# Mutating a minibinder against a Bacteroidota acyltransferase

The target was an acyltransferase from Bacteroidota, possibly a single domain of it: MNFKIGKGSSIHLGCHFNSPGLFSIKENSTINQFCHIDNRGGIEIGSNVSISPKVSLITASHDLNDEGARGLTGAIIIEDYVFIGYNALVLKSCTLKTGSVLGAMSLLTSSTEPYGIYFGAPAALKKIRNKNISYSGSYKRLFH

The starting design was a minibinder of 65 residues: PPPPWHIDVSPDPGSNASDDESNFSFTLSASVDADGDDDDEAIVEEFNRALFAAIRRAMREARRQ

Structure prediction before any mutation:
Amino acid sequence: MNFKIGKGSSIHLGCHFNSPGLFSIKENSTINQFCHIDNRGGIEIGSNVSISPKVSLITASHDLNDEGARGLTGAIIIEDYVFIGYNALVLKSCTLKTGSVLGAMSLLTSSTEPYGIYFGAPAALKKIRNKNISYSGSYKRLFH
Amino acid sequence: PPPPWHIDVSPDPGSNASDDESNFSFTLSASVDADGDDDDEAIVEEFNRALFAAIRRAMREARRQ
Repeated sequence: MNFKIGKGSSIHLGCHFNSPGLFSIKENSTINQFCHIDNRGGIEIGSNVSISPKVSLITASHDLNDEGARGLTGAIIIEDYVFIGYNALVLKSCTLKTGSVLGAMSLLTSSTEPYGIYFGAPAALKKIRNKNISYSGSYKRLFH
Repeated sequence: PPPPWHIDVSPDPGSNASDDESNFSFTLSASVDADGDDDDEAIVEEFNRALFAAIRRAMREARRQ
């Protein structure tokens, strides 16, 4: 089994997982309460990621009756400094690239651009963040 | 002294760990607080060993009919 949680990271109450492996989260990242982490297709989460409550990360098509016996899988990769808003849904084979934001209750069906702000169902790029958001002072000082 | 981590793993109701693991699911909460000095890597490694053991225990519980 490959199921790893890095330094300073936490997974809060009520999070559900569908595989004993195929999961990693690096440093100083948080998965908040009541998320569904369907990791059957693999999930990799970087550092300084914030995942809000009730987010669903779905790496497989739900295969009860209507999608072949084994279904389709595709990994989800969440790069550093990503923020995912409350009750958002991320589908298989998506990469949320560094610094991007997925808005609350949004449905992501394809990968983001770095520092892109995405909203809607399906989510669409609305704005590009200022790439200097990670420079010294603002983010680190909030944690000291 | 208590360990600098928290692990809680339970199999979900109705889950089982059959040979193909297709029906196994579990609830997890966990954290590892290793913002100390040079033994951070050892603490994280010990935590991940404990985490592995906790997940294995949940799989055994799910297989009990």

The site lay in the strands and loops near the target's N terminus. The binder's second strand ran along it, making backbone hydrogen bonds to target G8, S9, I11, C15 and F17. The binder's helix lay against target M1, F3, I5, K7 and P20. Every structure and outcome here was computed rather than measured, so each effect on binding is at best a model's plausible estimate.

## A34E

The first variant changed A to E at position 34, in a binder loop that rested against target K7. The mutation was predicted to diminish binding, and the starting design remained the running best. E34 lay against target G8 instead of K7. Although glutamate can pair with lysine, it apparently was not placed to do so here.

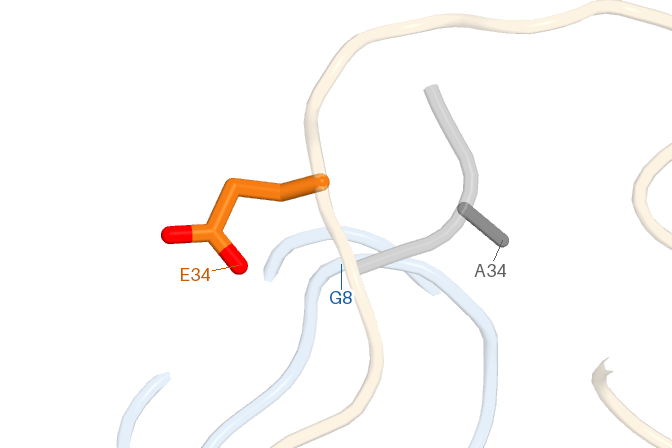
A34E near target G8, with the old binder laid onto the new pose, the old side chain gray, the new one orange and the target blue. Dashes in these pictures mark polar contacts in a single prediction; a bond that most other predictions lack is treated as absent in the text.

## D40I

D to I at position 40 replaced a helix residue that formed a salt bridge with target K7. This was computed to be unfavorable. Isoleucine still touched K7 but could not complement its charge, which probably explained the setback. Binder V32 also lost its backbone hydrogen bond to target S9.

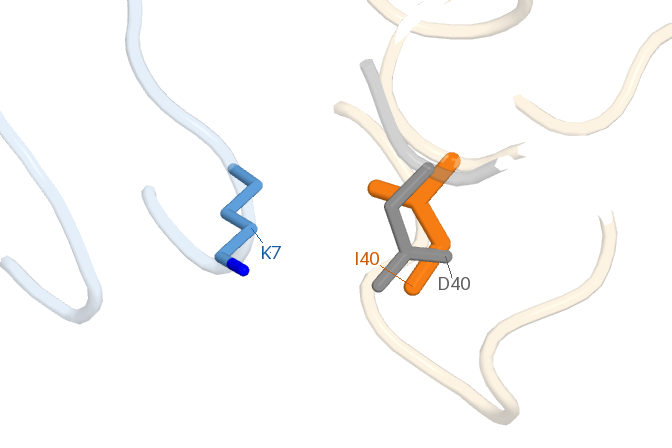
D40I beside target K7.

## A30T

In the second strand, A to T at position 30 altered a residue whose backbone paired with target I11. By the model, this variant was far less likely to bind, and it could not be placed reliably on the target. A branched, polar side chain may have fitted poorly beside the hydrophobic I11.

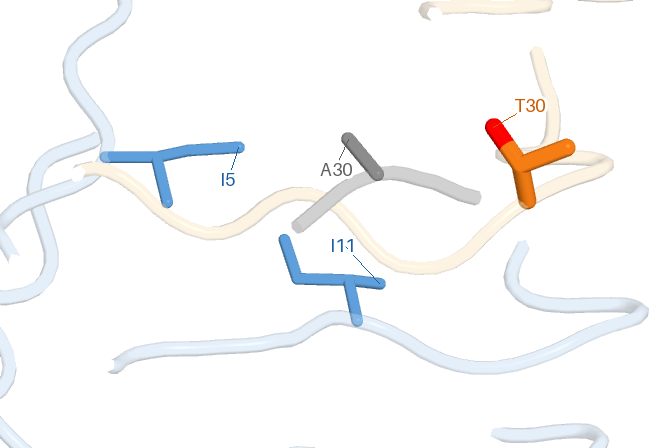
A30T with target I5 and I11, the variant laid onto the earlier design's pose.

## F24L

F to L at position 24 changed a loop residue that only grazed target F17, N18 and P20. The mutation was predicted to boost binding and entered the running best. L24 settled against target S19 and P20, and its backbone hydrogen-bonded to target N18, although binder V32 lost its bond to target S9. The smaller side chain perhaps let the loop approach more closely in this design.

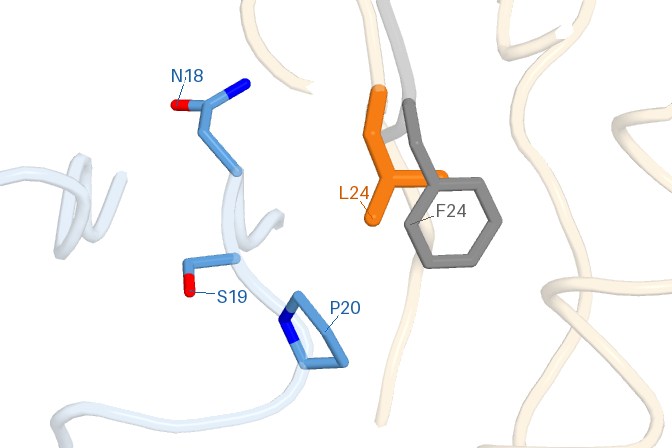
F24L with target N18, S19 and P20.

## T27R, L28F, S29D and F52I

This variant combined T to R at position 27, L to F at 28, S to D at 29 and F to I at 52. T27 had contacted target G14 and H16, while L28 sat among target F3, I11 and F17. S29 had touched target H12, and F52 target M1.

The combination was computed to be highly unfavorable, and no dependable complex emerged. Rewriting three consecutive strand residues may have disrupted the pairing, but no single mutation could be blamed from this variant.

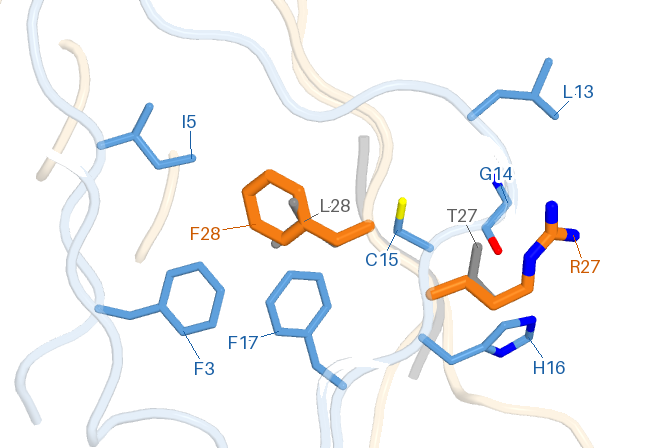
L28F and T27R near target F3, G14, H16 and F17, the variant laid onto the earlier design's pose.

## L24V, F26Y, L51V and F52Q

Next came L to V at position 24, F to Y at 26, L to V at 51 and F to Q at 52. Between them, the old residues had covered target M1, F3, I5 and the stretch from F17 to P20.

These mutations were predicted to diminish binding sharply. The binder shifted, leaving V24 and Y26 merely brushing target R141 and S138, respectively, and positions 51 and 52 without lasting contacts. Too much of the hydrophobic face had probably been reshaped at once.

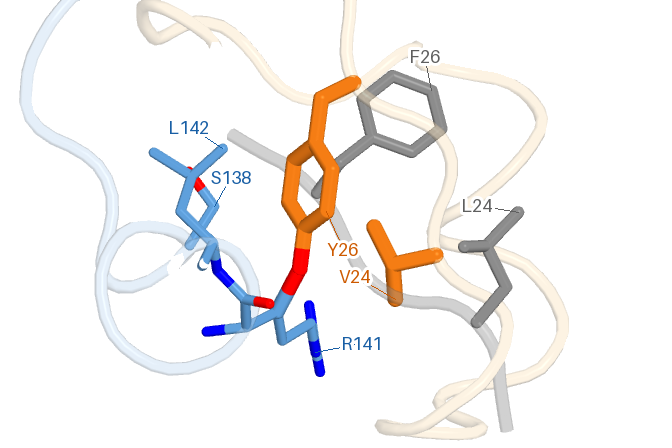
F26Y and L24V with target S138, R141 and L142, the old binder laid onto the new pose.

## A34G

A to G at position 34 removed the methyl group from the loop residue touching target K7. The model made this variant much less likely to bind. G34 hardly reached target K7 and G8, and binder L24 lost its hold on target N18 and S19, though binder V32 regained its bond to target S9. Glycine may have both removed packing and loosened the loop.

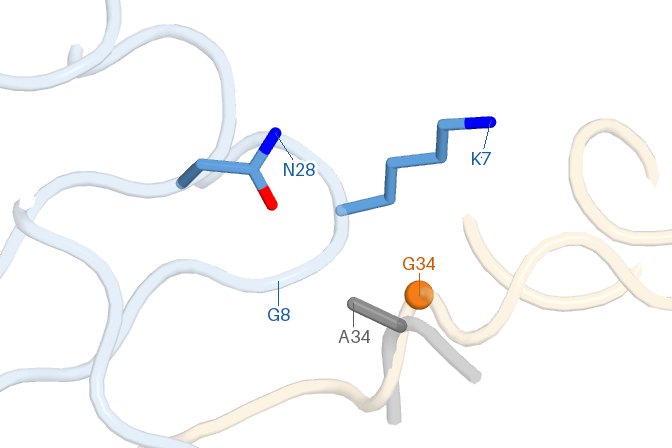
A34G with target K7, G8 and N28.

## D12S, L28M, S29N and F52L

The mutations were D to S at position 12, L to M at 28, S to N at 29 and F to L at 52. D12 had hydrogen-bonded to target H16, and L28 had nestled among target F3, I11 and F17. S29 and F52 had met target H12 and M1, respectively.

Together they were computed to be strongly unfavorable, leaving the binder's placement uncertain. As in the earlier variant that altered positions 28, 29 and 52, disturbing the middle of the strand was one possible cause.

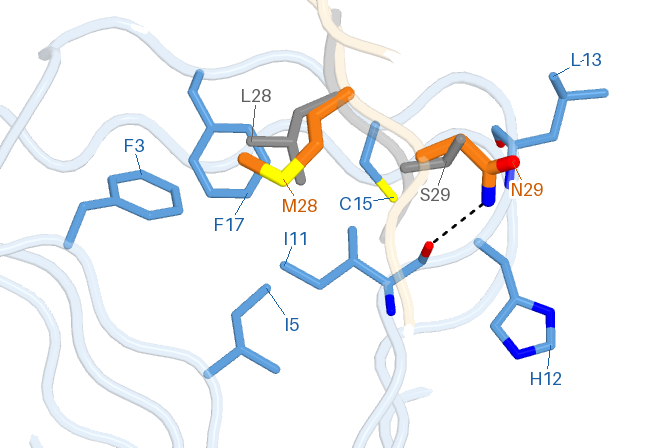
L28M and S29N near target F3, I11, H12 and F17.

## D12S, L24M, V32R and D33L

Here D to S at position 12 joined L to M at 24, V to R at 32 and D to L at 33. D12 had bonded to target H16, L24 had engaged target N18 through P20, and V32 had met target K7 and G8. D33 had no regular partner.

Binding was predicted to diminish greatly. S12 kept the bond to H16, and R32 and L33 added hydrogen bonds to the target backbone. However, M24 made only faint contact, binder T27 lost its bond to target H16, and target K7 lost both its contact with binder A34 and its salt bridge with binder D40. An arginine beside that lysine may have cost more than the new bonds supplied.

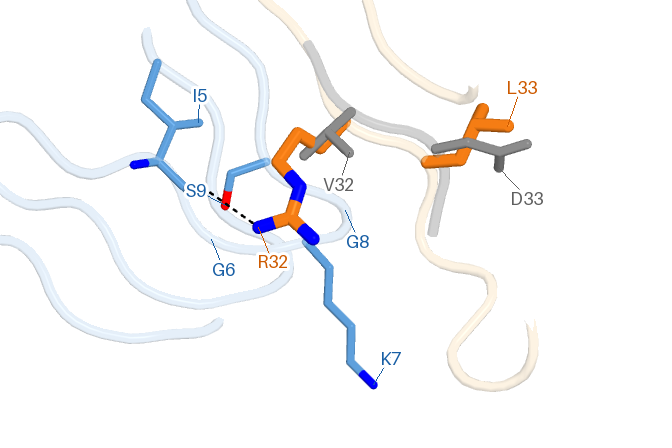
V32R and D33L along target I5, G6, K7, G8 and S9.

## F52N

F to N at position 52 replaced a helix residue that leaned on target M1. The change was computed to be favorable, so the running best now carried F24L and F52N. N52 lay against target N2 and F3 and hydrogen-bonded to the backbone of F3. A short amide satisfying a backbone group was plausibly worth more than a ring resting on the end of the chain.

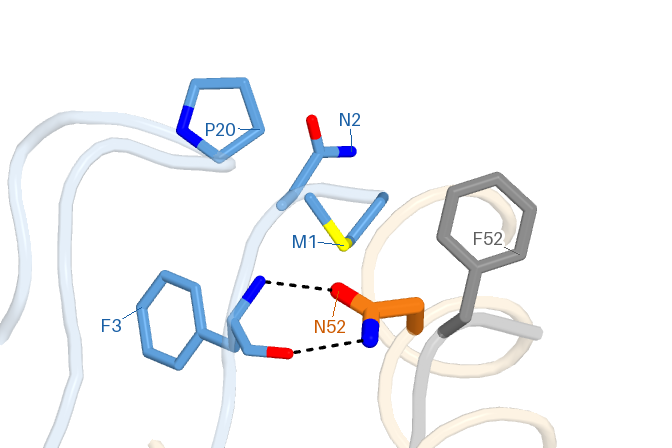
F52N with target M1, N2, F3 and P20.

## A30P, S31N, L51F and N52M

This variant made A to P at position 30, S to N at 31, L to F at 51 and N to M at 52. A30 had paired with target I11, S31 had touched target S10, L51 had covered target F3 and I5, and N52 had bonded to target F3.

The result was far less likely to bind, by the model, which found no trustworthy arrangement. Proline lacks the backbone NH used in strand pairing, and methionine cannot reproduce asparagine's side-chain hydrogen bond. Either could have contributed, as could the other mutations.

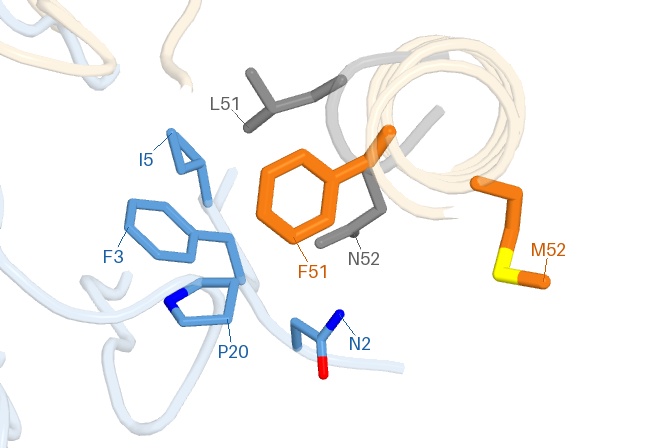
L51F and N52M with target N2, F3, I5 and P20, the variant laid onto the earlier design's pose.

## W5F, E21P, L24F and E61R

W to F at position 5 came with E to P at 21, L to F at 24 and E to R at 61. E21 had touched target P20, and L24 target N18 through P20, whereas W5 and E61 made no persistent contact.

The set was predicted to diminish binding. Binder P21 lost touch with the target, F24 only skimmed it, and positions 5 and 61 stayed uninvolved. Looser contact around target P20 was the likeliest explanation.

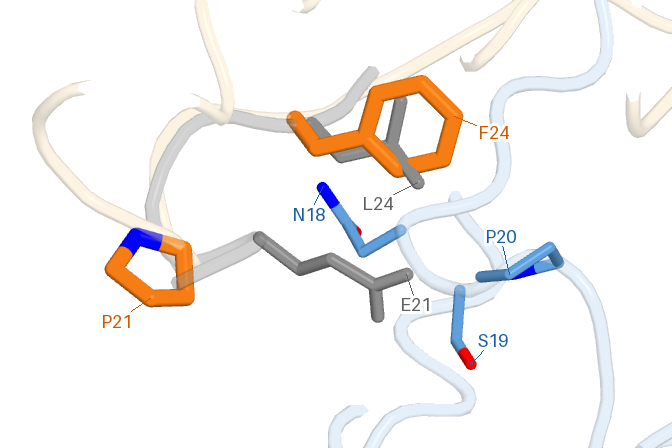
L24F and E21P with target N18, S19 and P20.

## D38E

D to E at position 38 lengthened a loop residue that had no stable contact with the target. The mutation was computed to be roughly neutral and was not kept. E38 likewise found no partner, as might be expected when the charge is preserved outside the interface.

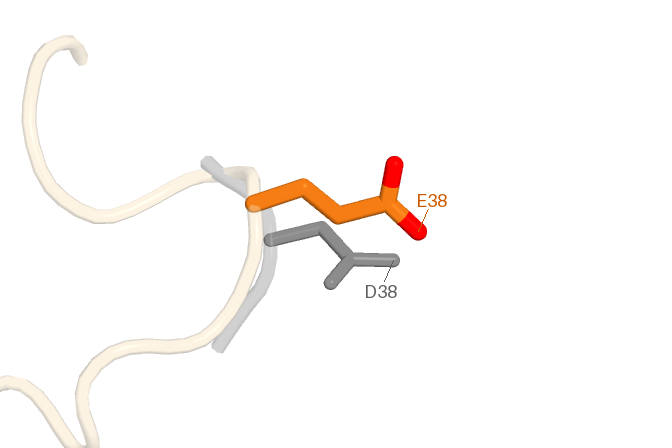
D38E, with no target residue near enough to be drawn.

## L28F

L to F at position 28, now on its own, enlarged the strand residue surrounded by target F3, I11 and F17. It was predicted to diminish binding severely, and the binder had no reliable docked position. The space probably suited the shape of leucine, so that hydrophobicity alone was insufficient. This mutation could have accounted for the outcome of the earlier combination containing it.

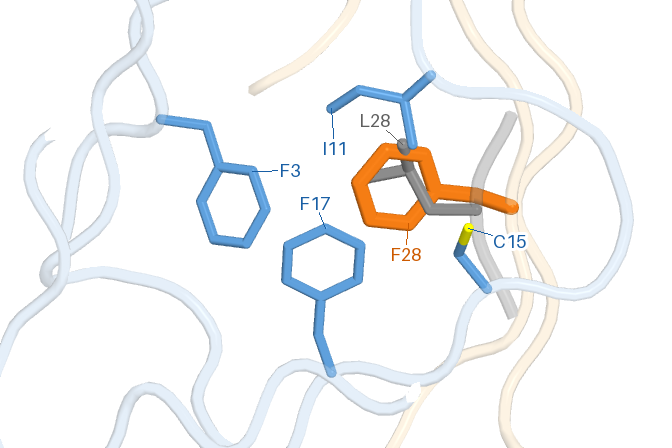
L28F among target F3, I11, C15 and F17.

## W5F, S18D, E21P and L24F

This set comprised W to F at position 5, S to D at 18, E to P at 21 and L to F at 24. Of the old residues, only E21 and L24 had held steady contacts, around target P20.

By the model, the variant was less likely to bind. Position 21 again let go, and F24 lacked the hydrogen bond to target N18. Binder V32 gained contact with target K7, but this apparently did not offset the changes in the loop.

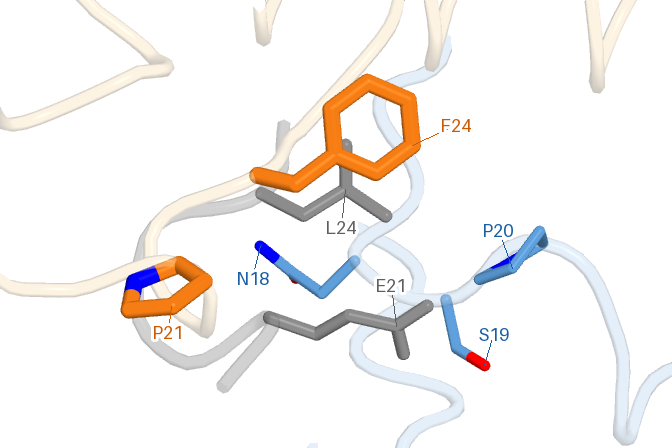
L24F and E21P beside target N18, S19 and P20.

## A30V

A to V at position 30 added two methyl groups to the residue paired with target I11. This was computed to be unfavorable. V30 kept the backbone bond and pressed against I11, but neighboring binder S31 lost contact with target S10. Together with the threonine variant, this suggested little room for a branched side chain, even a nonpolar one.

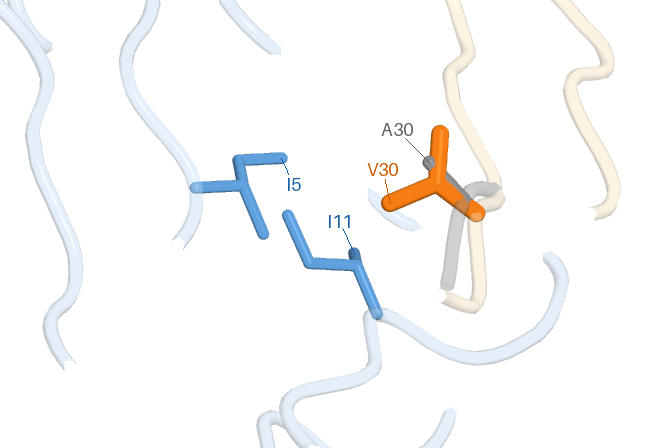
A30V with target I5 and I11.

## L24F, F26M, A34P and E41D

L to F at position 24 was combined with F to M at 26, A to P at 34 and E to D at 41. L24 had engaged target N18 through P20, and F26 had spanned target F3, F17, S19 and P20. A34 by now scarcely reached target K7, and E41 had no steady partner.

The combination was predicted to boost binding and became the running best. M26 retained target F3 and F17, while F24 rested on target S19 and P20, without the bond to N18. P34 sat against target K7, and D41 remained uninvolved. The slimmer methionine may have made room for a ring at 24, which had made little contact alongside F26, and proline may have stiffened its loop. Neither effect was isolated.

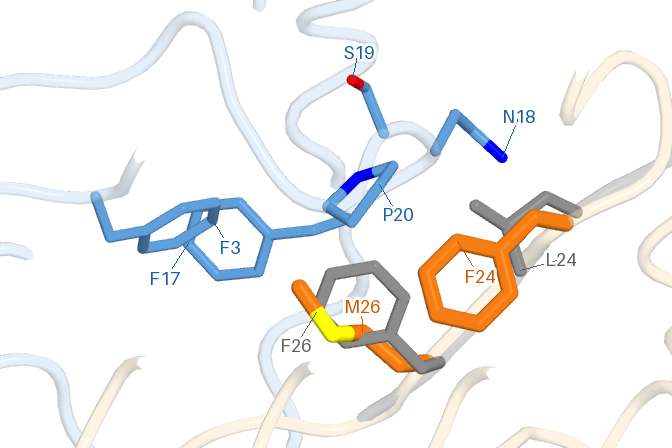
F26M and L24F with target F3, F17, N18, S19 and P20.

## F47L

F to L at position 47 shrank a helix residue lying against target I5. The model rated this variant less likely to bind, and it was set aside. L47 still touched I5, so the contacts did not explain the difference.

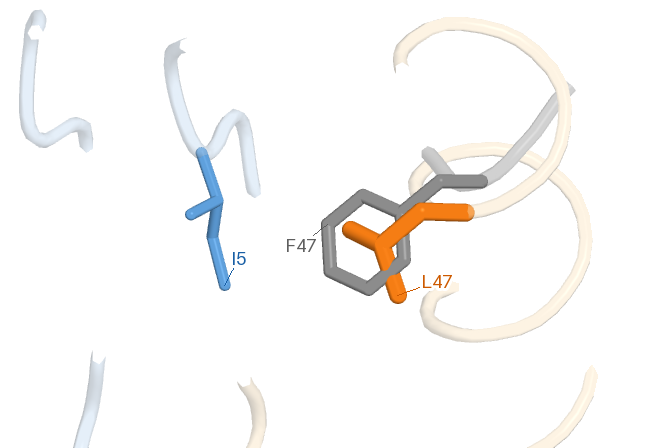
F47L beside target I5.

## The final design and what the predictions favored

The overall best design carried F26M, A34P, E41D and F52N, with position 24 back at its original F: PPPPWHIDVSPDPGSNASDDESNFSMTLSASVDPDGDDDDDAIVEEFNRALNAAIRRAMREARRQ

By the model, it was far more likely to bind than the starting design, and its interface was predicted with confidence.

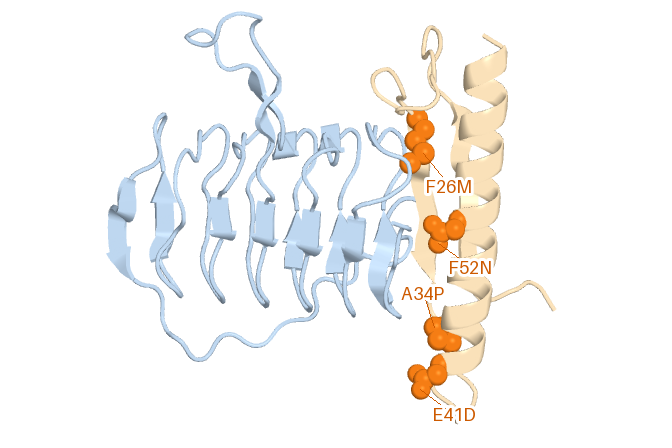
The final complex, with the target pale blue, the binder pale orange and the side chains that differ from the start as orange spheres.

The predictions favored a binder strand whose backbone, at positions 26, 28, 30 and 32, paired with the target between G8 and F17. Leucine suited position 28, among target F3, I11 and F17, and the small alanine suited position 30. Near target S19 and P20, binder positions 24 and 26 seemed best chosen together: L24 with F26, or F24 with M26 as in the final combination.

On the binder helix, the favored design placed hydrophobic F47 and L51 over target I5, polar N52 at the backbone of target F3, and acidic D40 beside target K7. At binder position 34, alanine or proline fared better than glycine or glutamate.

The predictions argued against a ring at 28, branching at 30, a smaller leucine at 47 and loss of the salt bridge to target K7. Every variant that rewrote several second-strand residues at once was computed to be strongly unfavorable, and extra hydrogen bonds did not rescue a variant that gave up several established contacts.